The target is a SpoIIAA-like protein from Ohtaekwangia.

Target sequence: MEIYYDQDYVVVYYSAEANAVVMRWKAASTSEEYRAALNVLLAAIEHFKTGKVIADTTHLGTIHPDDQAWSVTEWTLKAISAGYSHLAIVLPTEVFTKMSVEETMGQVTEILRFSYFEGMDAAIVWIKQQ

Starting minibinder: SNMSKAELARQRRKLERGMKNSLEKRDAMIAELEEALESGEPDEEEAEELREQLAFARDYREAGERVFKERIAKLERAEARA

Here is the predicted structure of the unmutated complex.
């Protein structure tokens, strides 16, 4: 595990085992923090030269609709151009946050392959097979 | 980019369907919170928590609708120019 970015609300690291960038949310974030973390994730995809990502959203706060729109119309397209290809999402249990994650992914381009998981172990197994 | 009028219209219709589906889910959630609050079963602390959740759900619904409409309007303007 190689830590790339570590804040109160999020950690981003590289897993050599999975050949994936892992983004684990620790707490709700502001829109600025959310967008900064996604831009760090893009930089990590470029740096580690992998298109495989695990996003643990267990503790992610509800994604504001403006940030949802930004992520699907701007961020995701840049990330795909950088090699982003697969996303394993560990879903939160909090109902509004879960809804915001699912709504975001329902708007994303079909070029990105993604799946939902209840825990990190299942997400890791799936991403390693991609 | 140089998307055709037909391609822009397809994206707009997809976004309109997405808005409808999303707002229906948010409205259902608001209705559940309203029903729980109106039931008379919550004590004062539970009722206050429900009121906070309901205020959040209403703000989230309003912001979502605004953002969907802004994106749809942008596509409509692009269609008119295509």
């Amino acid at each position: 595990m190689e830590i790339y970015y570590d804040q109160d609300y999020v950690v981003v690291y590289y897993s050599a085992e999975a050949n994936a960038v892992v983004m684990r949310w620790k707490a709700a974030s502001t829109s600025e923090e959310y967008r900064a973390a996604l831009n760090v994730l893009l930089a990590a995809i470029e740096h580690f030269k992998t298109g495989k990502v695990i996003a643990d959203t267990t503790h992610l706060g509800t994604i504001h609709p403006d940030d949802q729109a930004w992520s699907v119309t701007e961020w995701t397209l840049k990330a795909i151009s950088a090699g982003y290809s697969h996303l394993a999402i560990v879903l939160p249990t909090e109902v509004f946050t879960k809804m915001s994650v699912e709504e975001t992914m329902g708007q994303v381009t079909e070029i990105l392959r993604f799946s939902y998981f209840e825990g990190m172990d299942a997400a890791i197994v799936w991403i390693k097979q991609q | 980019s140089n998307m055709s009028k037909a391609e822009l219209a397809r994206q707009r219709r997809k976004l309109e369907r997405g808005m409808k589906n999303s707002l229906e889910k948010r409205d259902a959630m608001i209705a559940e919170l309203e029903e729980a609050l109106e039931s008379g079963e919550p004590d004062e602390e539970e009722a206050e928590e429900l009121r906070e959740q309901l205020a959040f759900a209403r703000d989230y619904r309003e912001a979502g609708e605004r953002v969907f409409k802004e994106r749809i309007a942008k596509l409509e303007r692009a269609e008119a120019r295509a």

Every structure and binding effect described here is a computed prediction rather than a measurement.

Is the p.Tyr60Ile/p.Ala63Leu variant predicted to bind better than, worse than or the same as the starting design? Far worse. In the starting binder's second helix, Tyr60 rests against target Thr62 and Pro65 and hydrogen-bonds to target Gln68 and Glu103, while Ala63 also touches that proline. The variant cannot be placed reliably. Isoleucine lacks tyrosine's ring and hydroxyl, and leucine may crowd the proline, so either swap could be responsible.

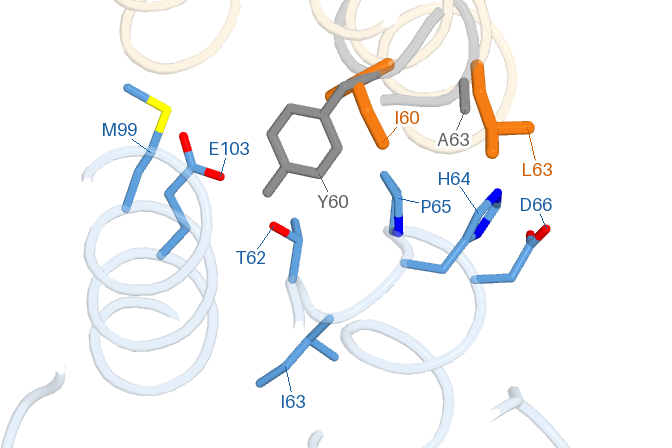
The p.Tyr60Ile/p.Ala63Leu swaps on the earlier pose near target Thr62, Pro65 and Glu103, with old side chains gray, new ones orange and target residues blue. Dashes in these pictures mark polar contacts in a single prediction; only those that persist from model to model count as bonds in the text.

If p.Gly64Glu/p.Val67Ile were the only difference from the starting design, would predicted binding stay the same? No, it would fall sharply. Binder Gly64 grazes target Pro65, and binder Val67 lies against target Pro65 and Asp66. No dependable complex emerges after the swaps. A glutamate plausibly sits poorly beside a nonpolar proline and near acidic residues, though the larger isoleucine may contribute.

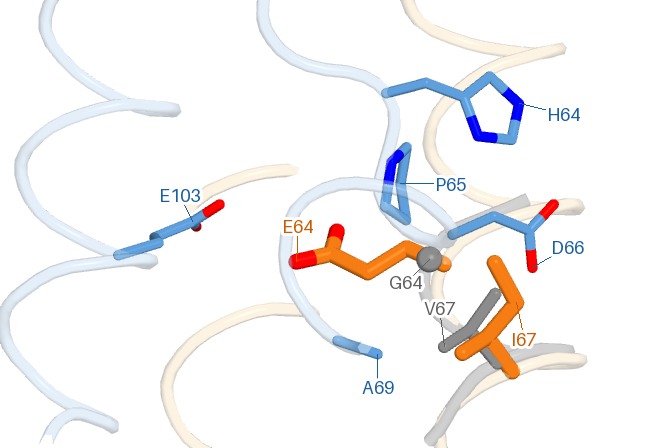
The p.Gly64Glu/p.Val67Ile swaps on the earlier pose near target Pro65, Asp66 and Glu103.

Does p.Ala63Ile/p.Val67Ile raise predicted binding? It doesn't; it lowers it. Both isoleucines keep their predecessors' contacts around target Pro65. However, binder Tyr60 trades its hydrogen bond to target Gln68 for one to the backbone of target Ile63, and binder Arg66 loses its salt bridge to target Asp66. The added bulk may nudge the helix out of place, despite some new packing elsewhere.

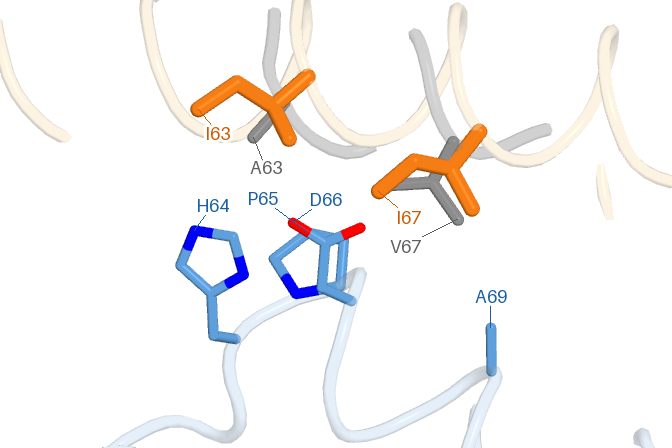
The p.Ala63Ile/p.Val67Ile swaps near target His64, Pro65 and Asp66.

Which is predicted to bind more tightly, the p.Tyr60Leu/p.Ala63Val variant or the starting design? The starting design, by far. The packing and hydrogen bonds of binder Tyr60 give way to an uncertain arrangement. Since the complex holds together with the larger isoleucine at binder position 63, losing the tyrosine seems a likelier cause than adding valine.

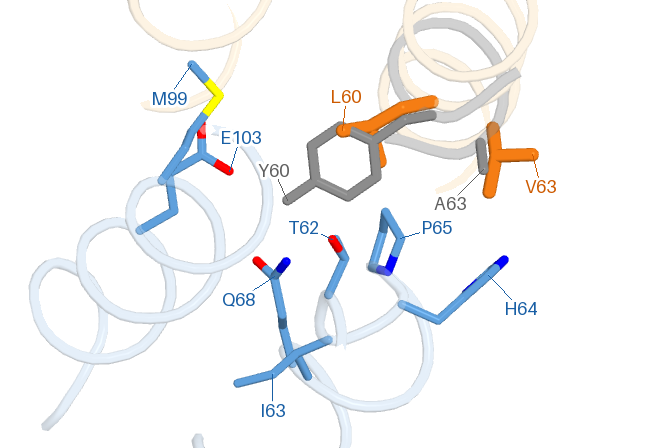
The p.Tyr60Leu/p.Ala63Val swaps on the earlier pose near target Thr62, Pro65, Gln68 and Glu103.

Is p.Met29Ala/p.Arg77Glu expected to make binding better, worse or no different? About the same. Met29, in the binder's first helix, covers target Val95, Phe96 and Met99, whereas alanine reaches only Phe96. Binder position 77 has no lasting contact with either charge. The methionine's extra reach appears dispensable, but neither swap is kept.

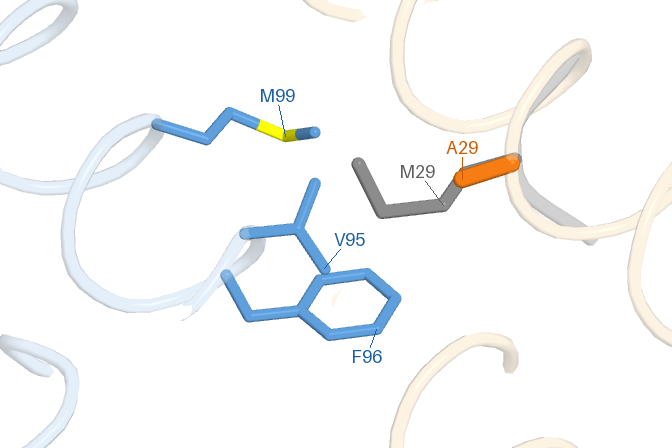
The p.Met29Ala swap near target Val95, Phe96 and Met99.

Would predicted binding hold steady with p.Ala57Glu/p.Val67Ile? No, it would drop steeply. Binder Ala57 sits against target Phe96 and binder Val67 against target Pro65 and Asp66, but the variant has no trustworthy placement. Ile67 has already appeared in an intact complex, so suspicion falls on pressing a charged glutamate against the phenylalanine ring.

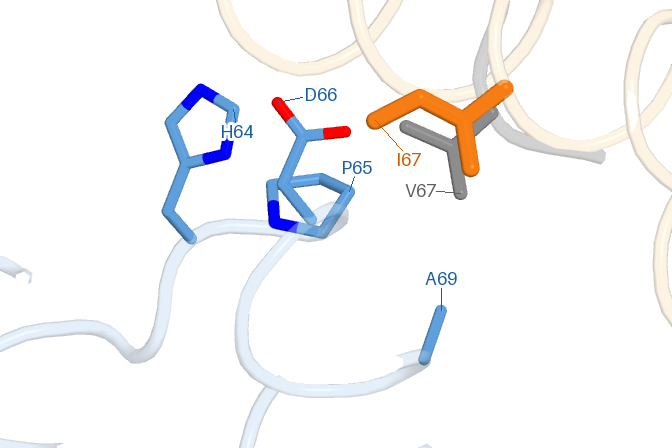
The p.Val67Ile swap on the earlier pose near target Pro65, Asp66 and Ala69.

Say whether p.Gly18His/p.Gly64Val raises predicted binding. It does, greatly. In the binder's first helix, His18 reaches target Gln107, where glycine had no regular partner. In the second, Val64 turns a glancing touch on target Pro65 into real packing. Binder Arg26 also gains contact with target Met99, and binder Tyr60 packs against target Ile63 and hydrogen-bonds to its backbone. Replacing glycines can both fill gaps and steady helices, though the credit cannot be divided here. Both swaps are carried forward in the best design so far.

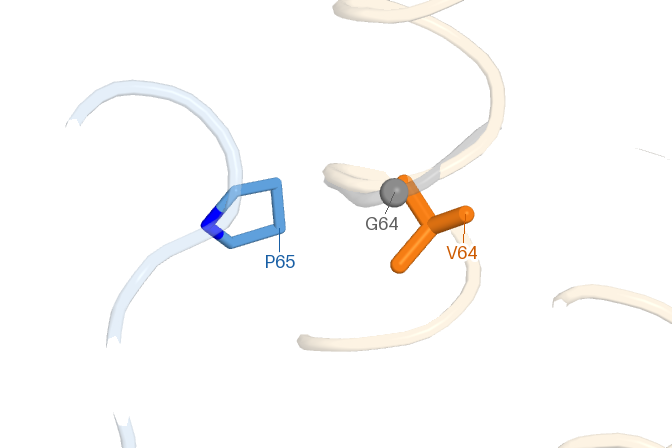
The p.Gly64Val swap beside target Pro65.

Compare p.Leu33Tyr/p.Tyr60Phe with the best design so far: which should bind more tightly in the model? The best design so far, by a wide margin. Binder Leu33 only brushes target Phe96, while binder Tyr60 nestles among target Thr62, Ile63 and Pro65. The variant finds no convincing fit. Phenylalanine keeps the ring but cannot hydrogen-bond to the target backbone, which suggests the hydroxyl matters, although a bulky Tyr33 could also interfere.

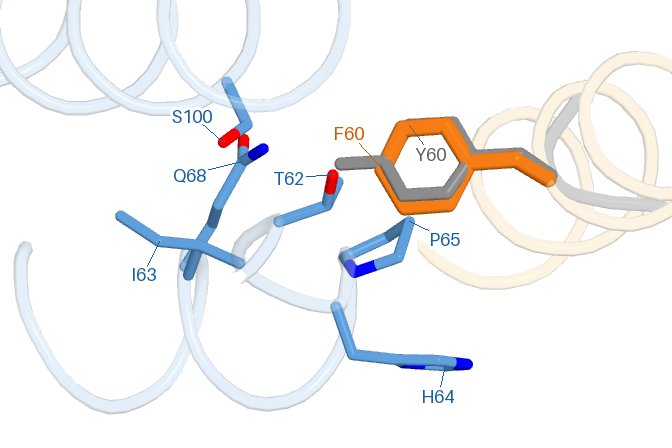
The p.Tyr60Phe swap on the earlier pose near target Thr62, Ile63, Pro65 and Gln68.

Is the p.Gln53Tyr/p.Ala57Met variant predicted to be better, worse or the same? Much worse. Binder Gln53 and Ala57, a helical turn apart, both meet target Phe96, and with larger replacements the complex becomes uncertain. Tyrosine and methionine often pair well with an aromatic ring, so the difficulty may be a lack of room.

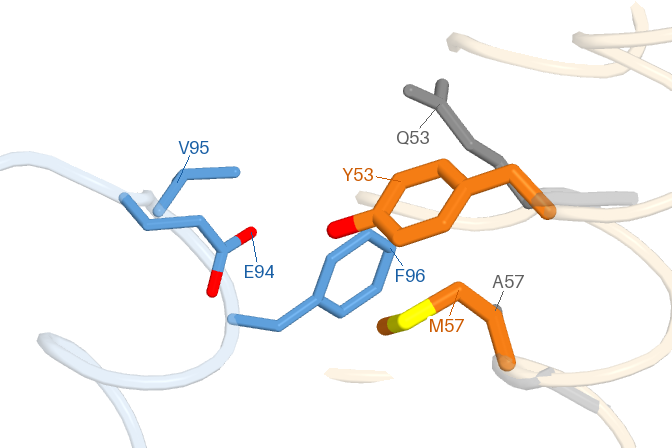
The p.Gln53Tyr/p.Ala57Met swaps on the earlier pose near target Val95 and Phe96.

With p.Met29Asn/p.Val64Arg as the only difference, would computed binding remain the same? No, it would decrease greatly. Binder Met29 covers the nonpolar patch around target Phe96, and binder Val64 covers target Pro65. The replacements, one polar and one charged, leave no reliable binding mode. Either may be costly to bury, and arginine, like the earlier glutamate, is a long side chain for this spot beside the proline.

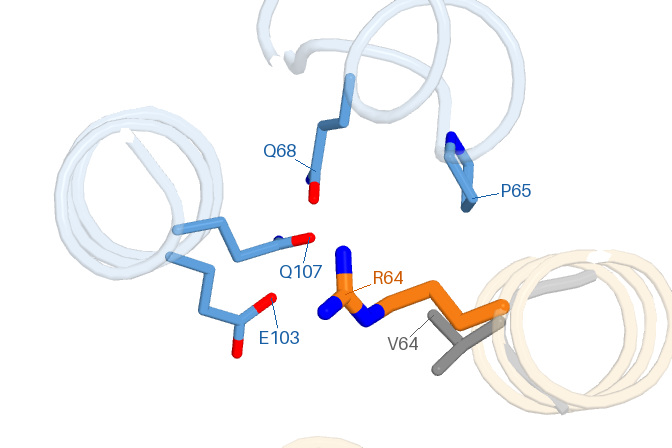
The p.Val64Arg swap on the earlier pose near target Pro65, Gln68, Glu103 and Gln107.

Does p.Arg26Ala/p.Leu33Phe strengthen predicted binding? It doesn't; it weakens it. Binder Arg26 lies along target Met99 and forms a salt bridge with target Glu103, and alanine reaches neither. Binder Phe33 loses even leucine's faint contact with target Phe96. Binder Lys25 picks up Met99, but Tyr60 loses its hydrogen bond to the target backbone. The vacancy at position 26 is a plausible cause.

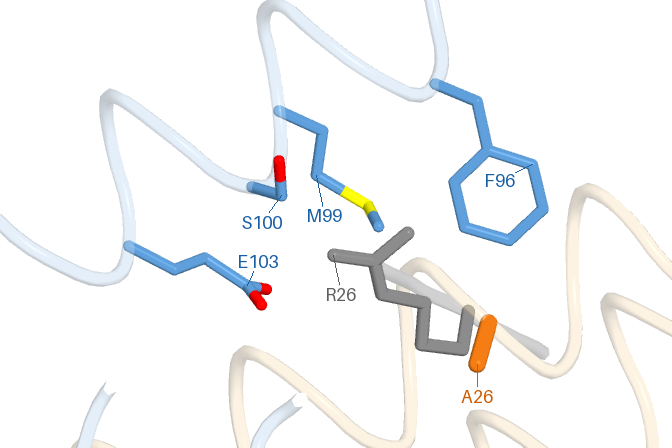
The p.Arg26Ala swap near target Phe96, Met99 and Glu103.

Which has the tighter predicted binding, p.Ser22Thr/p.Gln53Glu or the best design so far? The best design so far, by a long way. Binder Ser22 hydrogen-bonds to target Glu103 and binder Gln53 leans on target Phe96, but the variant's position is unresolved. An extra methyl might crowd the first site, or a new charge might disfavor the second. The contacts do not explain so large an effect from such modest swaps.

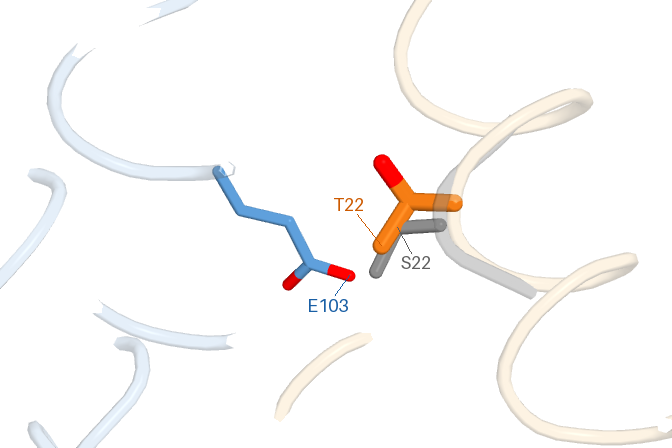
The p.Ser22Thr swap on the earlier pose beside target Glu103.

Does the p.Arg26Tyr/p.Tyr60Gln variant come out better, worse or the same in predicted binding? Far worse. Binder Tyr26 still packs against target Met99 and replaces the salt bridge to target Glu103 with a hydrogen bond. Binder Gln60 keeps the backbone hydrogen bond and touches target Pro65, but gives up packing against target Thr62 and Ile63. This suggests that hydrogen bonding without the ring is insufficient at position 60, although the lost salt bridge may also count.

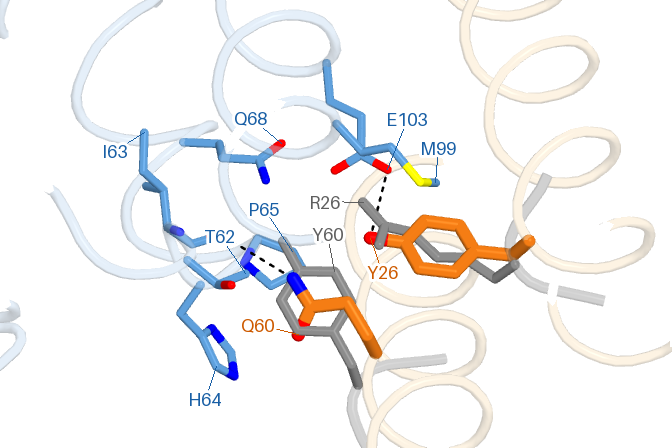
The p.Arg26Tyr/p.Tyr60Gln swaps near target Thr62, Ile63, Pro65, Met99 and Glu103.

Would p.Arg26Lys/p.Phe56Asp leave predicted binding unchanged? No, it would reduce it heavily. Binder Lys26 preserves arginine's contacts with target Met99 and Glu103. Binder Phe56 spans target Thr62 and Phe96, whereas aspartate holds neither, and nearby packing by binder Gln53 and Tyr60 also recedes. Exchanging a large nonpolar ring for a short acid is probably the main cost.

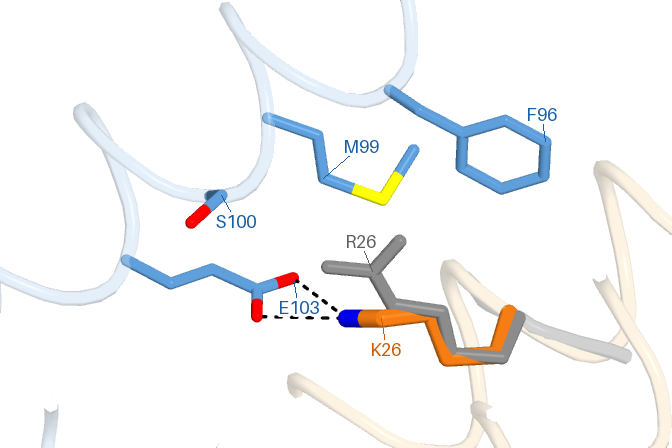
The p.Arg26Lys swap near target Phe96, Met99 and Glu103.

Say whether p.Met19Tyr/p.Arg26Trp raises computed binding. It does. Binder Trp26 keeps the contact with target Met99, adds target Phe96 and hydrogen-bonds to target Glu103 in place of the salt bridge, while binder Ser22 loses its own bond to that glutamate. A broad indole with an NH donor suits a nonpolar patch edged by an acid. Binder Tyr19 only skims target Gln107, where methionine had no lasting contact, so tryptophan is the likelier contributor. Both swaps join the best design so far.

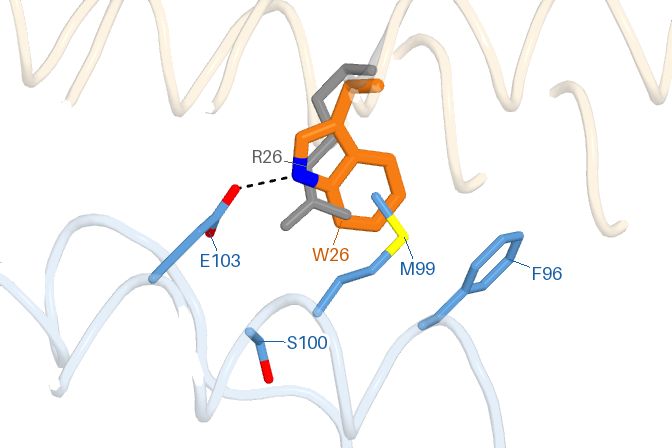
The p.Arg26Trp swap near target Phe96, Met99 and Glu103.

Compare p.Trp26Leu/p.Val67His with the best design so far: which is expected to bind more tightly? The best design so far, and by a lot. The contacts of binder Trp26 with target Phe96, Met99 and Glu103, and of binder Val67 with target Pro65 and Asp66, give way to an unreliable complex. Leucine offers less surface and no side-chain donor, while histidine is larger and more polar than valine. Either could be the cause.

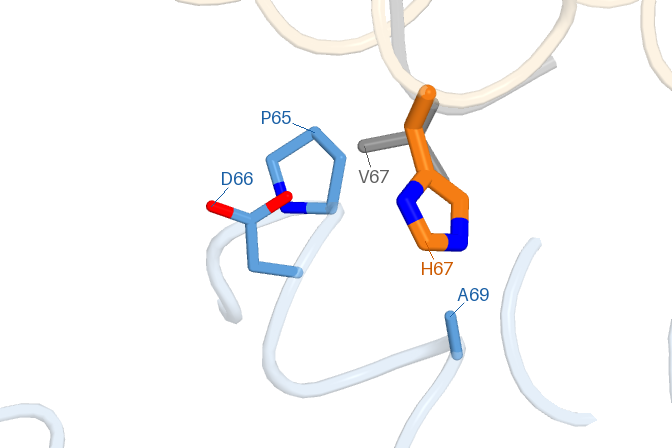
The p.Val67His swap near target Pro65, Asp66 and Ala69.

Is p.Ser4Thr/p.His18Asn predicted to be better, worse or the same? Essentially the same. Binder position 4, in a loop, stays clear of the target. Binder His18 now lies against target Glu103, Gly106 and Gln107 and hydrogen-bonds to the last, while asparagine keeps only the packing on Gln107. A new salt bridge from binder Arg10 to target Glu110 and the restored bond from binder Ser22 to target Glu103 may compensate. The swaps are not kept.

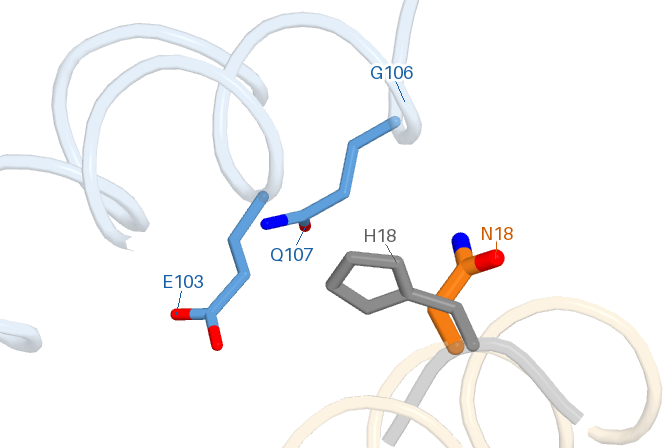
The p.His18Asn swap near target Glu103, Gly106 and Gln107.

If p.Ala57Leu/p.Tyr60Thr were the only difference, would modelled binding remain the same? No, it would fall a long way. Binder Ala57 lightly touches target Phe96, and binder Tyr60 anchors the region from target Thr62 to Gln68. The variant docks differently, with Leu57 grazing target Ala43 and Thr60 against target Asn39. A shortened anchor, crowding near Phe96, or both may make the original site untenable.

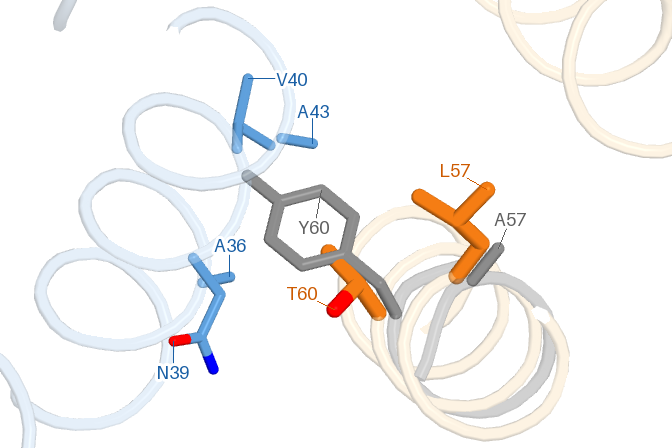
The p.Ala57Leu/p.Tyr60Thr swaps near target Asn39 and Ala43, with the old binder laid onto the new pose.

The best design overall carries p.Gly18His/p.Met19Tyr/p.Arg26Trp/p.Gly64Val. It has a confidently modelled interface and is predicted to bind far better than the starting design.

Final minibinder: SNMSKAELARQRRKLERHYKNSLEKWDAMIAELEEALESGEPDEEEAEELREQLAFARDYREAVERVFKERIAKLERAEARA

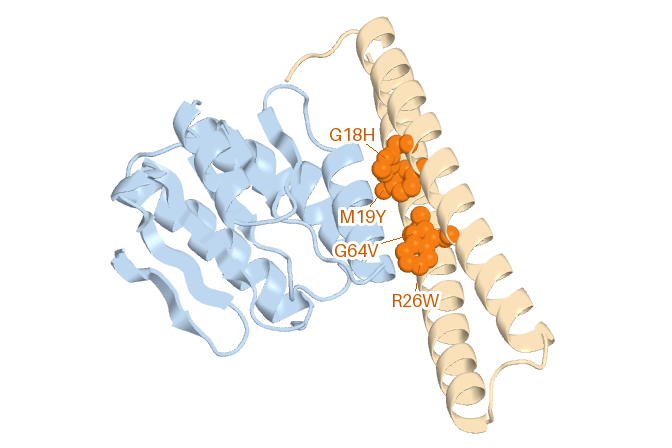
The whole final complex, with the target pale blue, the binder pale orange and side chains that differ from the start as orange spheres.

The predictions favor a binder that covers the target's Thr62 to Pro65 stretch and its Phe96 and Met99 patch, with polar partners for target Glu103 and Gln107. Because the swaps come in pairs, each preference is an inference. Binder position 60 appears to need tyrosine, for both ring and hydroxyl, and position 56 a large nonpolar side chain such as phenylalanine. Position 26 does best with tryptophan, which combines broad packing with a hydrogen bond to target Glu103. Around target Pro65, compact nonpolar residues are favored: binder Ala63, Val64 and Val67. Binder position 18 accepts histidine or asparagine against target Gln107, and position 29 accepts methionine or alanine. The predictions argue against replacing binder Tyr60, enlarging binder Ala57 or Ala63, and putting charges at binder positions 53, 56, 57 or 64, where they would face target Phe96 or Pro65.